Mutations in a minibinder against a Sphingobacterium XRE family regulator

The target was a DNA-binding XRE family transcriptional regulator from Sphingobacterium.

Target sequence, possibly a single domain of the protein: MKIGNTIKGLRKSQGLNQSELSEKAGITQTALSQIEGNKKFPSQNTLEAISAALGVTNAAIYIMSATVDDVPAENRETFKKVYPSLKNMLEELFIS

Starting binder sequence: SDKEIKELVKENNKLVEKFAEKFGLKVVPAGEGGLSLEVDPSSKNYPINRLMLSLIDEFFRFLEEKDVKKLKKIVKMYEIVVLLFV

Folding the sequences together gives this model.
Amino acid sequence: MKIGNTIKGLRKSQGLNQSELSEKAGITQTALSQIEGNKKFPSQNTLEAISAALGVTNAAIYIMSATVDDVPAENRETFKKVYPSLKNMLEELFIS
Amino acid sequence: SDKEIKELVKENNKLVEKFAEKFGLKVVPAGEGGLSLEVDPSSKNYPINRLMLSLIDEFFRFLEEKDVKKLKKIVKMYEIVVLLFV
């Protein structure tokens, strides 16, 4: 699960550079760069700060980041069929 | 209604226990008869376990608000997570 790609995508969709998001989240730009590059997995507190600054929940970031590679091989076809519904539920509950 | 909320708490607990059994996680009480998970940051499954725990945290937030519509949706999301990852 590469949550850094999701964070970067959300940041860019809001027109923020790394300096702006890192300042809003109260972390260093270097820490944000490592997280977005998937070089470092953020702590719980760091992810909460980033998600709050982006206006989403931690759950939203995790759900948006999951791929077929994150599920057992026998469930991959089911993932493709049902995961879009999970993302829609996410958008209704957690992304304003 | 209070009856619907009690049933949703029971369904939350069933799904939490099923997830915990698969991933070898400790089930912990979280108030109002509800269950949550203890997760291990050193586990290779930590991101998947955090996904489920994040949904559980939202369940208890909606439970405090008594928002039955949101509670029903989050339980459906649990069912999908259990279906896919368990």
């Amino acid at each position: 699960m590469k949550i850094g790609n999701t964070i970067k995508g959300l940041r860019k969709s809001q027109g923020l550079n790394q300096s702006e998001l890192s300042e809003k989240a109260g972390i260093t730009q270097t820490a944000l760069s490592q997280i977005e590059g998937n070089k470092k997995f953020p702590s719980q507190n760091t992810l909460e700060a980033i998600s709050a600054a982006l206006g989403v929940t931690n759950a939203a970031i995790y759900i948006m980041s999951a791929t077929v590679d994150d599920v057992p091989a026998e469930n991959r076809e089911t993932f493709k069929k049902v995961y879009p519904s999970l993302k829609n539920m996410l958008e209704e509950l957690f992304i304003s | 209604s209070d009856k619907e909320i009690k049933e949703l708490v029971k369904e939350n607990n069933k799904l939490v226990e099923k997830f915990a059994e698969k991933f070898g996680l400790k089930v912990v009480p979280a108030g109002e008869g509800g269950l949550s998970l203890e997760v291990d940051p050193s586990s290779k499954n930590y991101p998947i376990n955090r996904l489920m725990l994040s949904l559980i945290d939202e369940f208890f937030r909606f439970l405090e608000e008594k928002d039955v519509k949101k509670l029903k949706k989050i339980v459906k999301m649990y069912e999908i997570v259990v279906l896919l990852f368990v």

All structures and outcomes described here were predicted by computation, and none was measured in the laboratory.

R50M+L84I was a better predicted binder than the starting design. In binder helix 2, methionine gave up the arginine's hydrogen bond to target Q44 but still lay against target Q44 and Y62. In helix 3, isoleucine kept the backbone hydrogen bond to target N75 and the packing with F79 and V82, exchanging T78 and Y83 for V71. Either mutation may have improved the nonpolar fit. This mutant became the template, the best design so far, on which new mutants were built and against which they were judged.

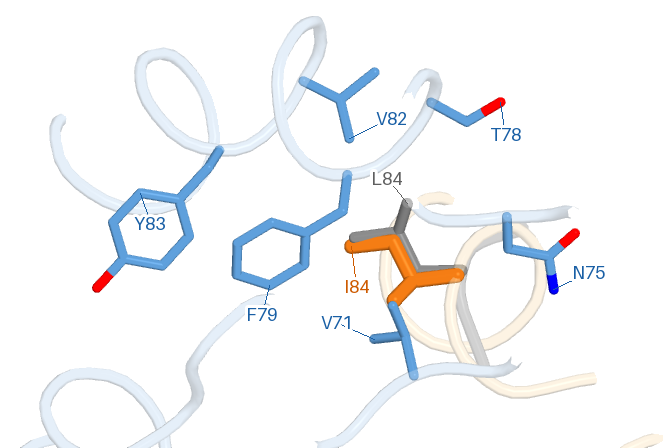
L84I beside target V71, N75, F79 and V82, with the old side chain in gray, the new one in orange and target residues in blue. These views use one predicted model apiece and draw its polar contacts as dashes; the description keeps to bonds found in a majority of the models.

K73E+L83I was predicted to bind about as well as the template, which was retained. Glutamate in helix 3 replaced a salt bridge to target E92 with a close approach of like charges, and kept target L93 while losing M89. Binder I83 only grazed target N75 and T78. Unless the two mutations offset each other, the salt bridge was apparently worth little.

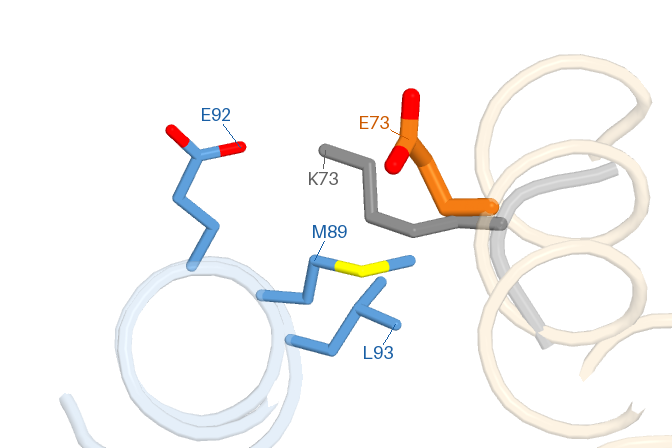
K73E with target M89, E92 and L93.

M50A+K73S+I84K was expected to hurt badly. No reliable model of the complex emerged, so only the old contacts offered clues. Alanine removed most of a side chain that had rested on target Q44 and Y62, serine removed the charge paired with target E92, and lysine brought a charge to a position surrounded by target V71, F79 and V82. Burying that charge would plausibly be costly, though its effect was not isolated.

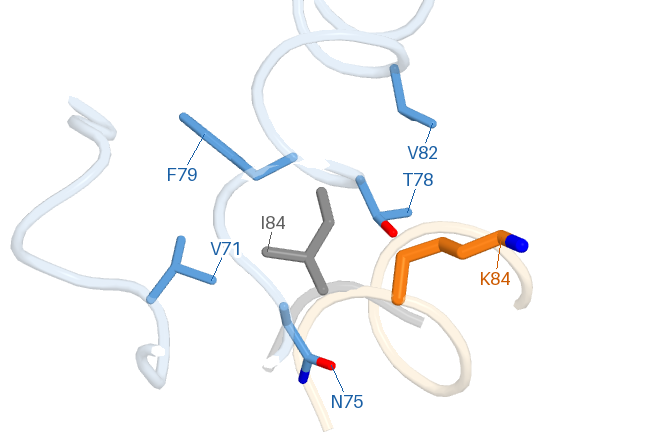
I84K with target V71, N75, F79 and V82.

L37I+M50R gave a poorer predicted binder. Binder position 37, on strand 2, had no persistent target contact with either side chain. The restored arginine touched target Q44 and Y62 without recovering its hydrogen bond, while binder L55 and K73 lost target F94 and M89, respectively. This suggested a preference for methionine at position 50, although L37I could have affected the binder's own fold.

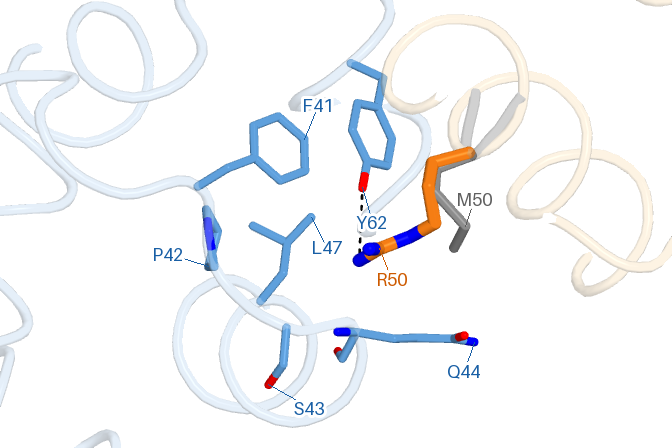
M50R with target residues including F41, Q44 and Y62.

With P47S+L83R, predicted binding was essentially unchanged, and so was the template. Serine in helix 2 stayed against target M1 but lost the proline's contact with the ring of target F41. Arginine at binder position 83 lay against target T78, as leucine had. Both positions seemed able to take a polar side chain, as is common at the rim of an interface.

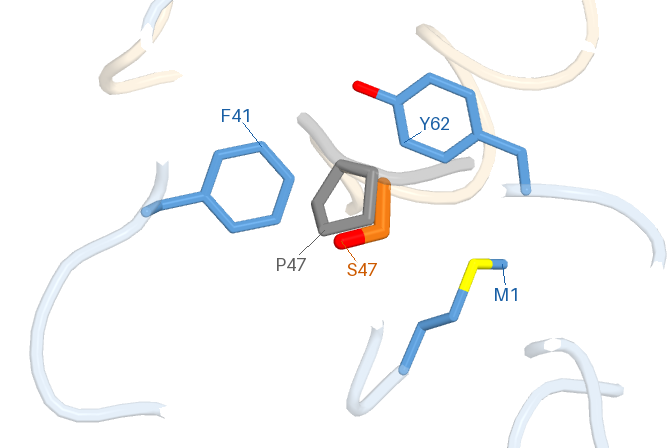
P47S near target M1, F41 and Y62.

L8A+F62Y+I80M was predicted to bind better, and all three mutations entered the template. Methionine in helix 3 kept the isoleucine's contacts with target V82, L86 and M89 and also reached S85, while neighboring binder V81 met target L86. The binder's new Y62 held target L93 but let go of F94, and position 8 in helix 1 made no lasting contact. A longer, flexible side chain fitting along the target helix was an attractive explanation, but the gain could not be assigned to I80M alone.

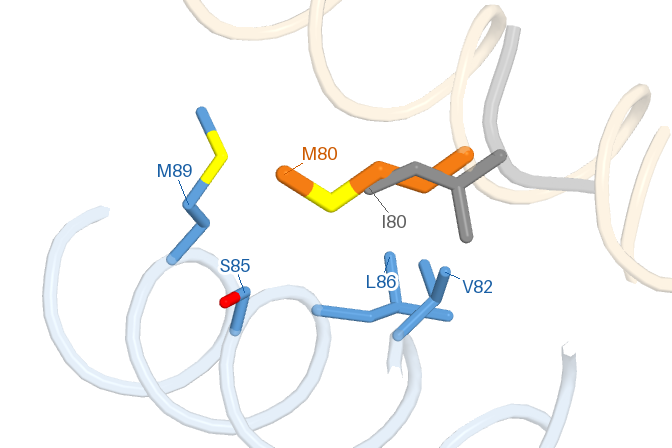
I80M with target V82, S85, L86 and M89.

I74V+F85L was predicted to bind worse than this new template. Both mutations shrank a side chain in helix 3. Valine retained target L93 but no longer reached F94, and leucine retained target V71 but lost the phenylalanine's contact with D70. The residues were still hydrophobic, so the likely problem was reduced bulk at one or both sites.

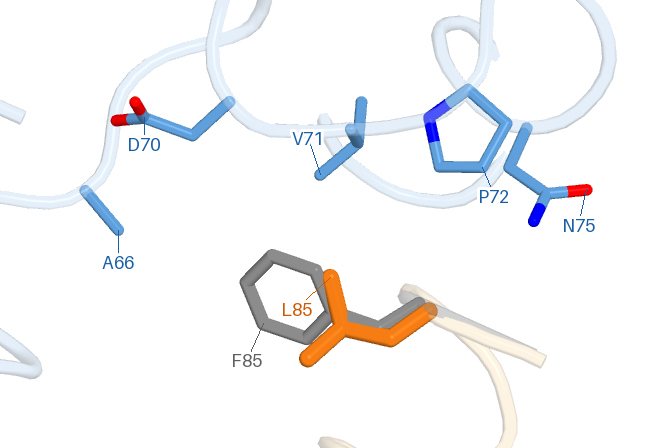
F85L near target A66, D70, V71 and P72.

P47N+D57K was expected neither to help nor to hurt, and was not kept. Asparagine preserved the proline's contacts with target M1 and F41 and added a hydrogen bond to the M1 backbone. Binder position 57, also in helix 2, had no stable target partner with either charge. The new hydrogen bond may simply have repaid the cost of taking polar groups out of water.

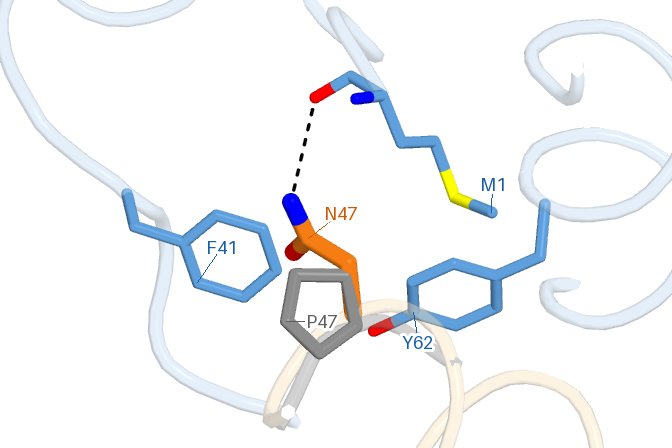
P47N near target M1, F41 and Y62.

The M80T+V86I mutant was a poorer predicted binder. Threonine reached target V82 and L86 but not S85 or M89, and binder V81 lost target L86, although binder M77 picked up target L93. The binder's terminal residue 86 merely brushed target N75 before and after. The result fitted the idea that position 80 benefits from a long nonpolar side chain. Threonine is short, polar and less favorable in a helix.

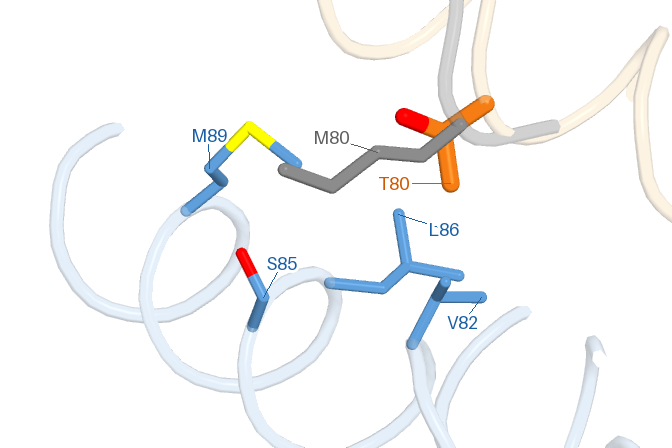
M80T with target V82, S85, L86 and M89.

M50F+Y62M was predicted to bind far worse. Phenylalanine had the same partners as methionine, target Q44 and Y62. Further along helix 2, the binder's residue 62 switched from target L93 to F94, and binder I74 and F85 lost target F94 and D70, respectively. A rigid ring at position 50, or the loss of one at 62, may have disturbed the seating of helix 3.

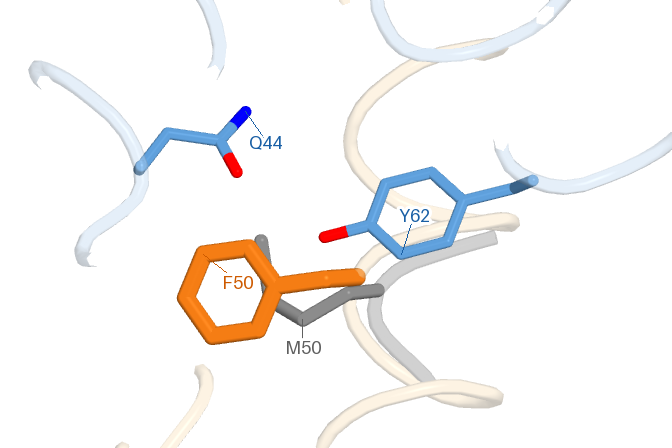
M50F with target Q44 and Y62.

K73W+K76I was expected to hurt considerably. Tryptophan lost the salt bridge to target E92 but spread over target M89, E92 and L93, and isoleucine touched M89 as lysine had. Binder V81 also lost target L86. Since the mutant carrying K73E had tolerated a broken salt bridge, that loss alone was an unlikely cause. Replacing two lysines with hydrophobic residues may instead have been unfavorable on a partly exposed side of helix 3.

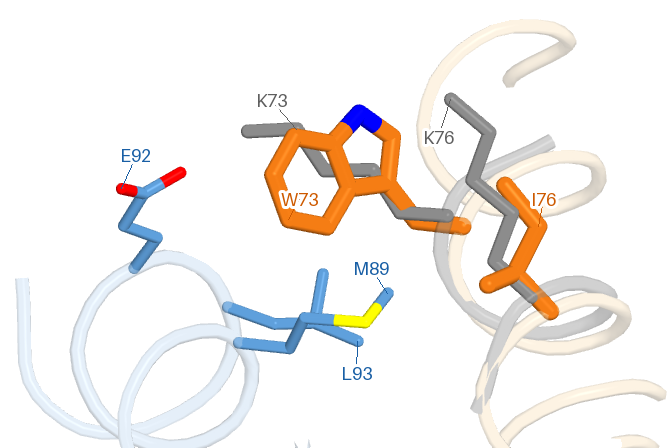
K73W+K76I with target M89, E92 and L93.

L55R+L83F+F85A was a much poorer predicted binder, and could not be placed on the target with any certainty. In the template, binder L55 had rested on target F94 and binder F85 on target D70 and V71, whereas binder L83 only skimmed the surface. A charge in the nonpolar patch at position 55 and removal of the ring at 85 were therefore the likelier causes.

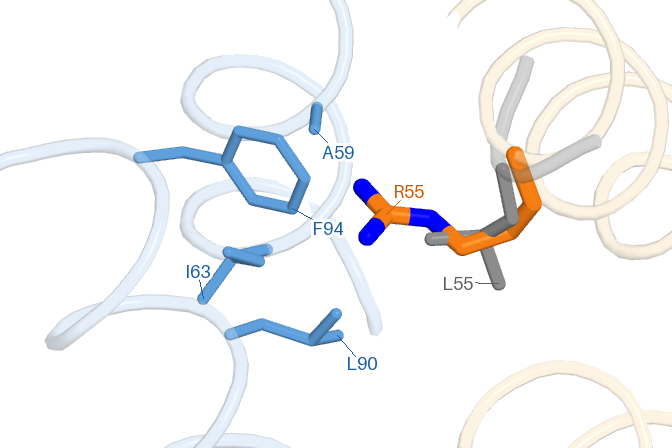
L55R with target A59, I63, L90 and F94.

For L51F+K73L, predicted binding was much worse. Phenylalanine in helix 2 kept target Y62 and I63 and added M1, and leucine traded the salt bridge for packing against target M89, E92 and L93. Binder D57 gained a hydrogen bond to target Q44 and binder M77 moved from target L90 to L93, but binder P47 and V81 lost target M1 and L86, respectively. Such scattered changes suggested that the larger ring might have shifted the fit, though a hydrophobic residue at 73 was again a suspect.

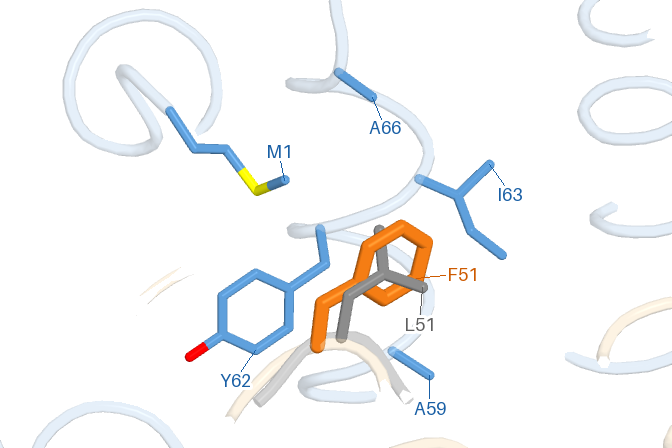
L51F with target M1, A59, Y62, I63 and A66.

L83K+V86L was expected to hurt. Lysine near the end of helix 3 lay against target T78, which leucine had only grazed, and binder residue 86 remained in marginal contact with target N75. The contacts did not explain the decline, particularly as an earlier mutant had tolerated arginine at position 83.

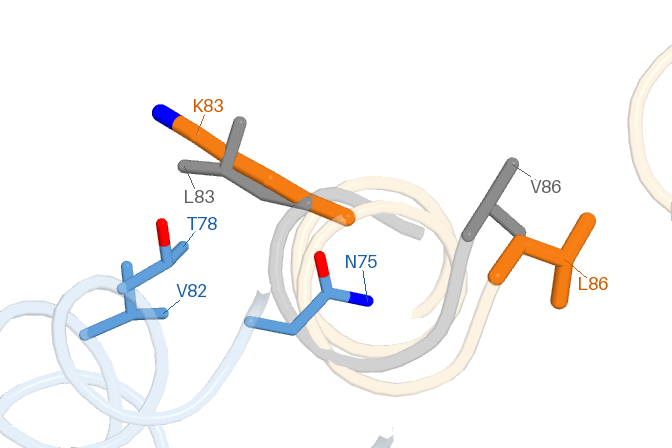
L83K+V86L near target N75, T78 and V82.

Y62I+I84L+V86A made a far poorer predicted binder. Isoleucine at binder position 62 lost target L93 and found no lasting replacement. Leucine at 84 kept the backbone hydrogen bond to target N75 and the packing with F79 and V82, but exchanged V71 for T78. Alanine lost the terminal valine's faint contact, and binder V81 lost target L86. This was consistent with preferences for an aromatic residue at 62 and isoleucine at 84, without separating them.

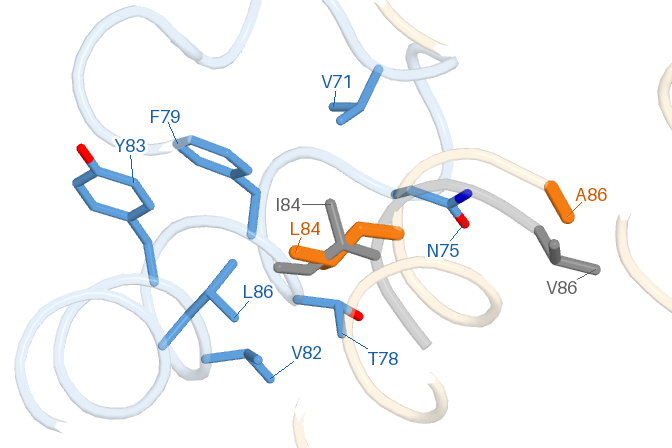
I84L+V86A with target residues including V71, N75, T78, F79 and V82.

S54N+V81H was predicted to bind much worse. Asparagine in helix 2 formed a hydrogen bond to target Q44 and lay against target A59 and Y62, where serine had touched N58 and A59. Histidine lost the valine's contact with target L86, and binder P47 came away from target F41. Either position may have lacked room for a larger polar side chain, and the added hydrogen bond did not rescue the mutant.

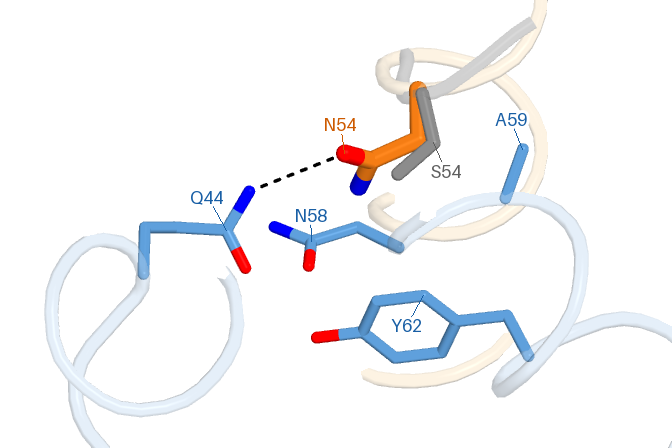
S54N with target Q44, N58, A59 and Y62.

K73M+M77A was expected to hurt severely. Binder M77 had extended from helix 3 into a hydrophobic cluster of target L86, M89, L90 and F94, and alanine scarcely reached the first three. Methionine at 73 stayed against target E92 and L93 without a salt bridge. An unfilled space at position 77 was a plausible cause, although the other mutants with a hydrophobic residue at 73 had also fared very poorly.

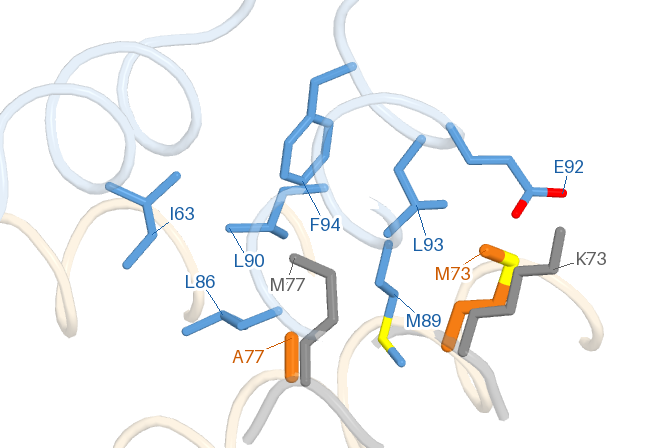
K73M+M77A with target residues including L86, M89, L90, E92 and F94.

N12A+S43D was a better predicted binder and became the template. Neither binder position, 12 in helix 1 or 43 in a loop, made sustained contact with the target before or after, and binder I84 actually lost target V71. The contacts thus offered no explanation. Alanine might have stabilized its helix, or aspartate its loop, but that was conjecture.

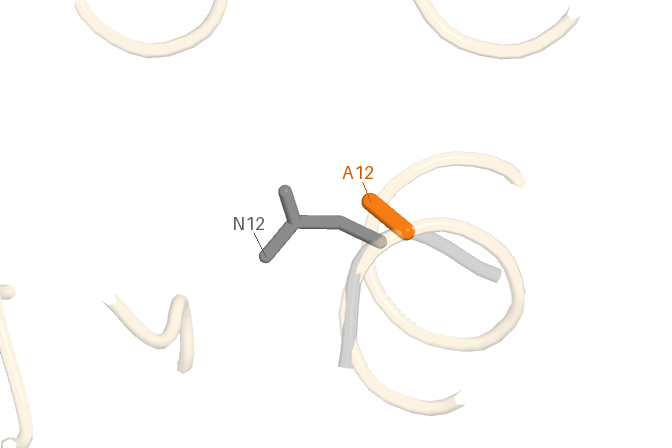
N12A, with no target residue near enough to be drawn.

That mutant was the best design overall. It carried L8A+N12A+S43D+R50M+F62Y+I80M+L84I and was predicted to bind far better than the starting design, with a confidently modelled interface.

Final binder sequence: SDKEIKEAVKEANKLVEKFAEKFGLKVVPAGEGGLSLEVDPSDKNYPINMLMLSLIDEFFRYLEEKDVKKLKKIVKMYEMVVLIFV

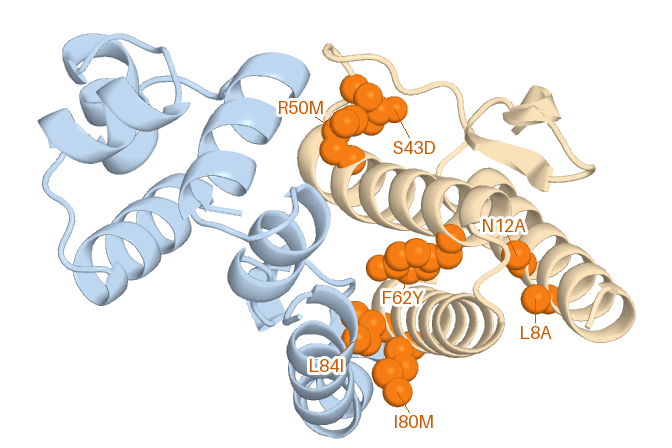
The final complex, with the target in pale blue, the binder in pale orange and side chains that differ from the start as orange spheres.

Taken together, the predictions favored a largely nonpolar interface with closely matched side-chain sizes, though every preference was inferred from combined mutations. On binder helix 3, they favored long, flexible methionines at 77 and 80 against the target helix around L86 and M89, supported by I74 on target L93 and V81 on target L86. Isoleucine at 84 suited target F79 and V82, and an aromatic ring at 85 suited target D70 and V71. On helix 2, they favored methionine at 50 against target Q44 and Y62, leucines at 51 and 55 against target I63, a small residue at 54 beside target N58 and A59, and an aromatic residue at 62 against target L93.

Binder positions 47 and 83 accepted several substitutions, and position 73 did best with a charged residue, whether or not it paired with target E92. The predictions argued against shortening the nonpolar side chains of helix 3, introducing charge at 55 or 84, crowding positions 50, 51, 54 or 81, and making 73 and 76 hydrophobic. Mutants that added a hydrogen bond brought no predicted gain, whereas one that changed only residues outside the interface did.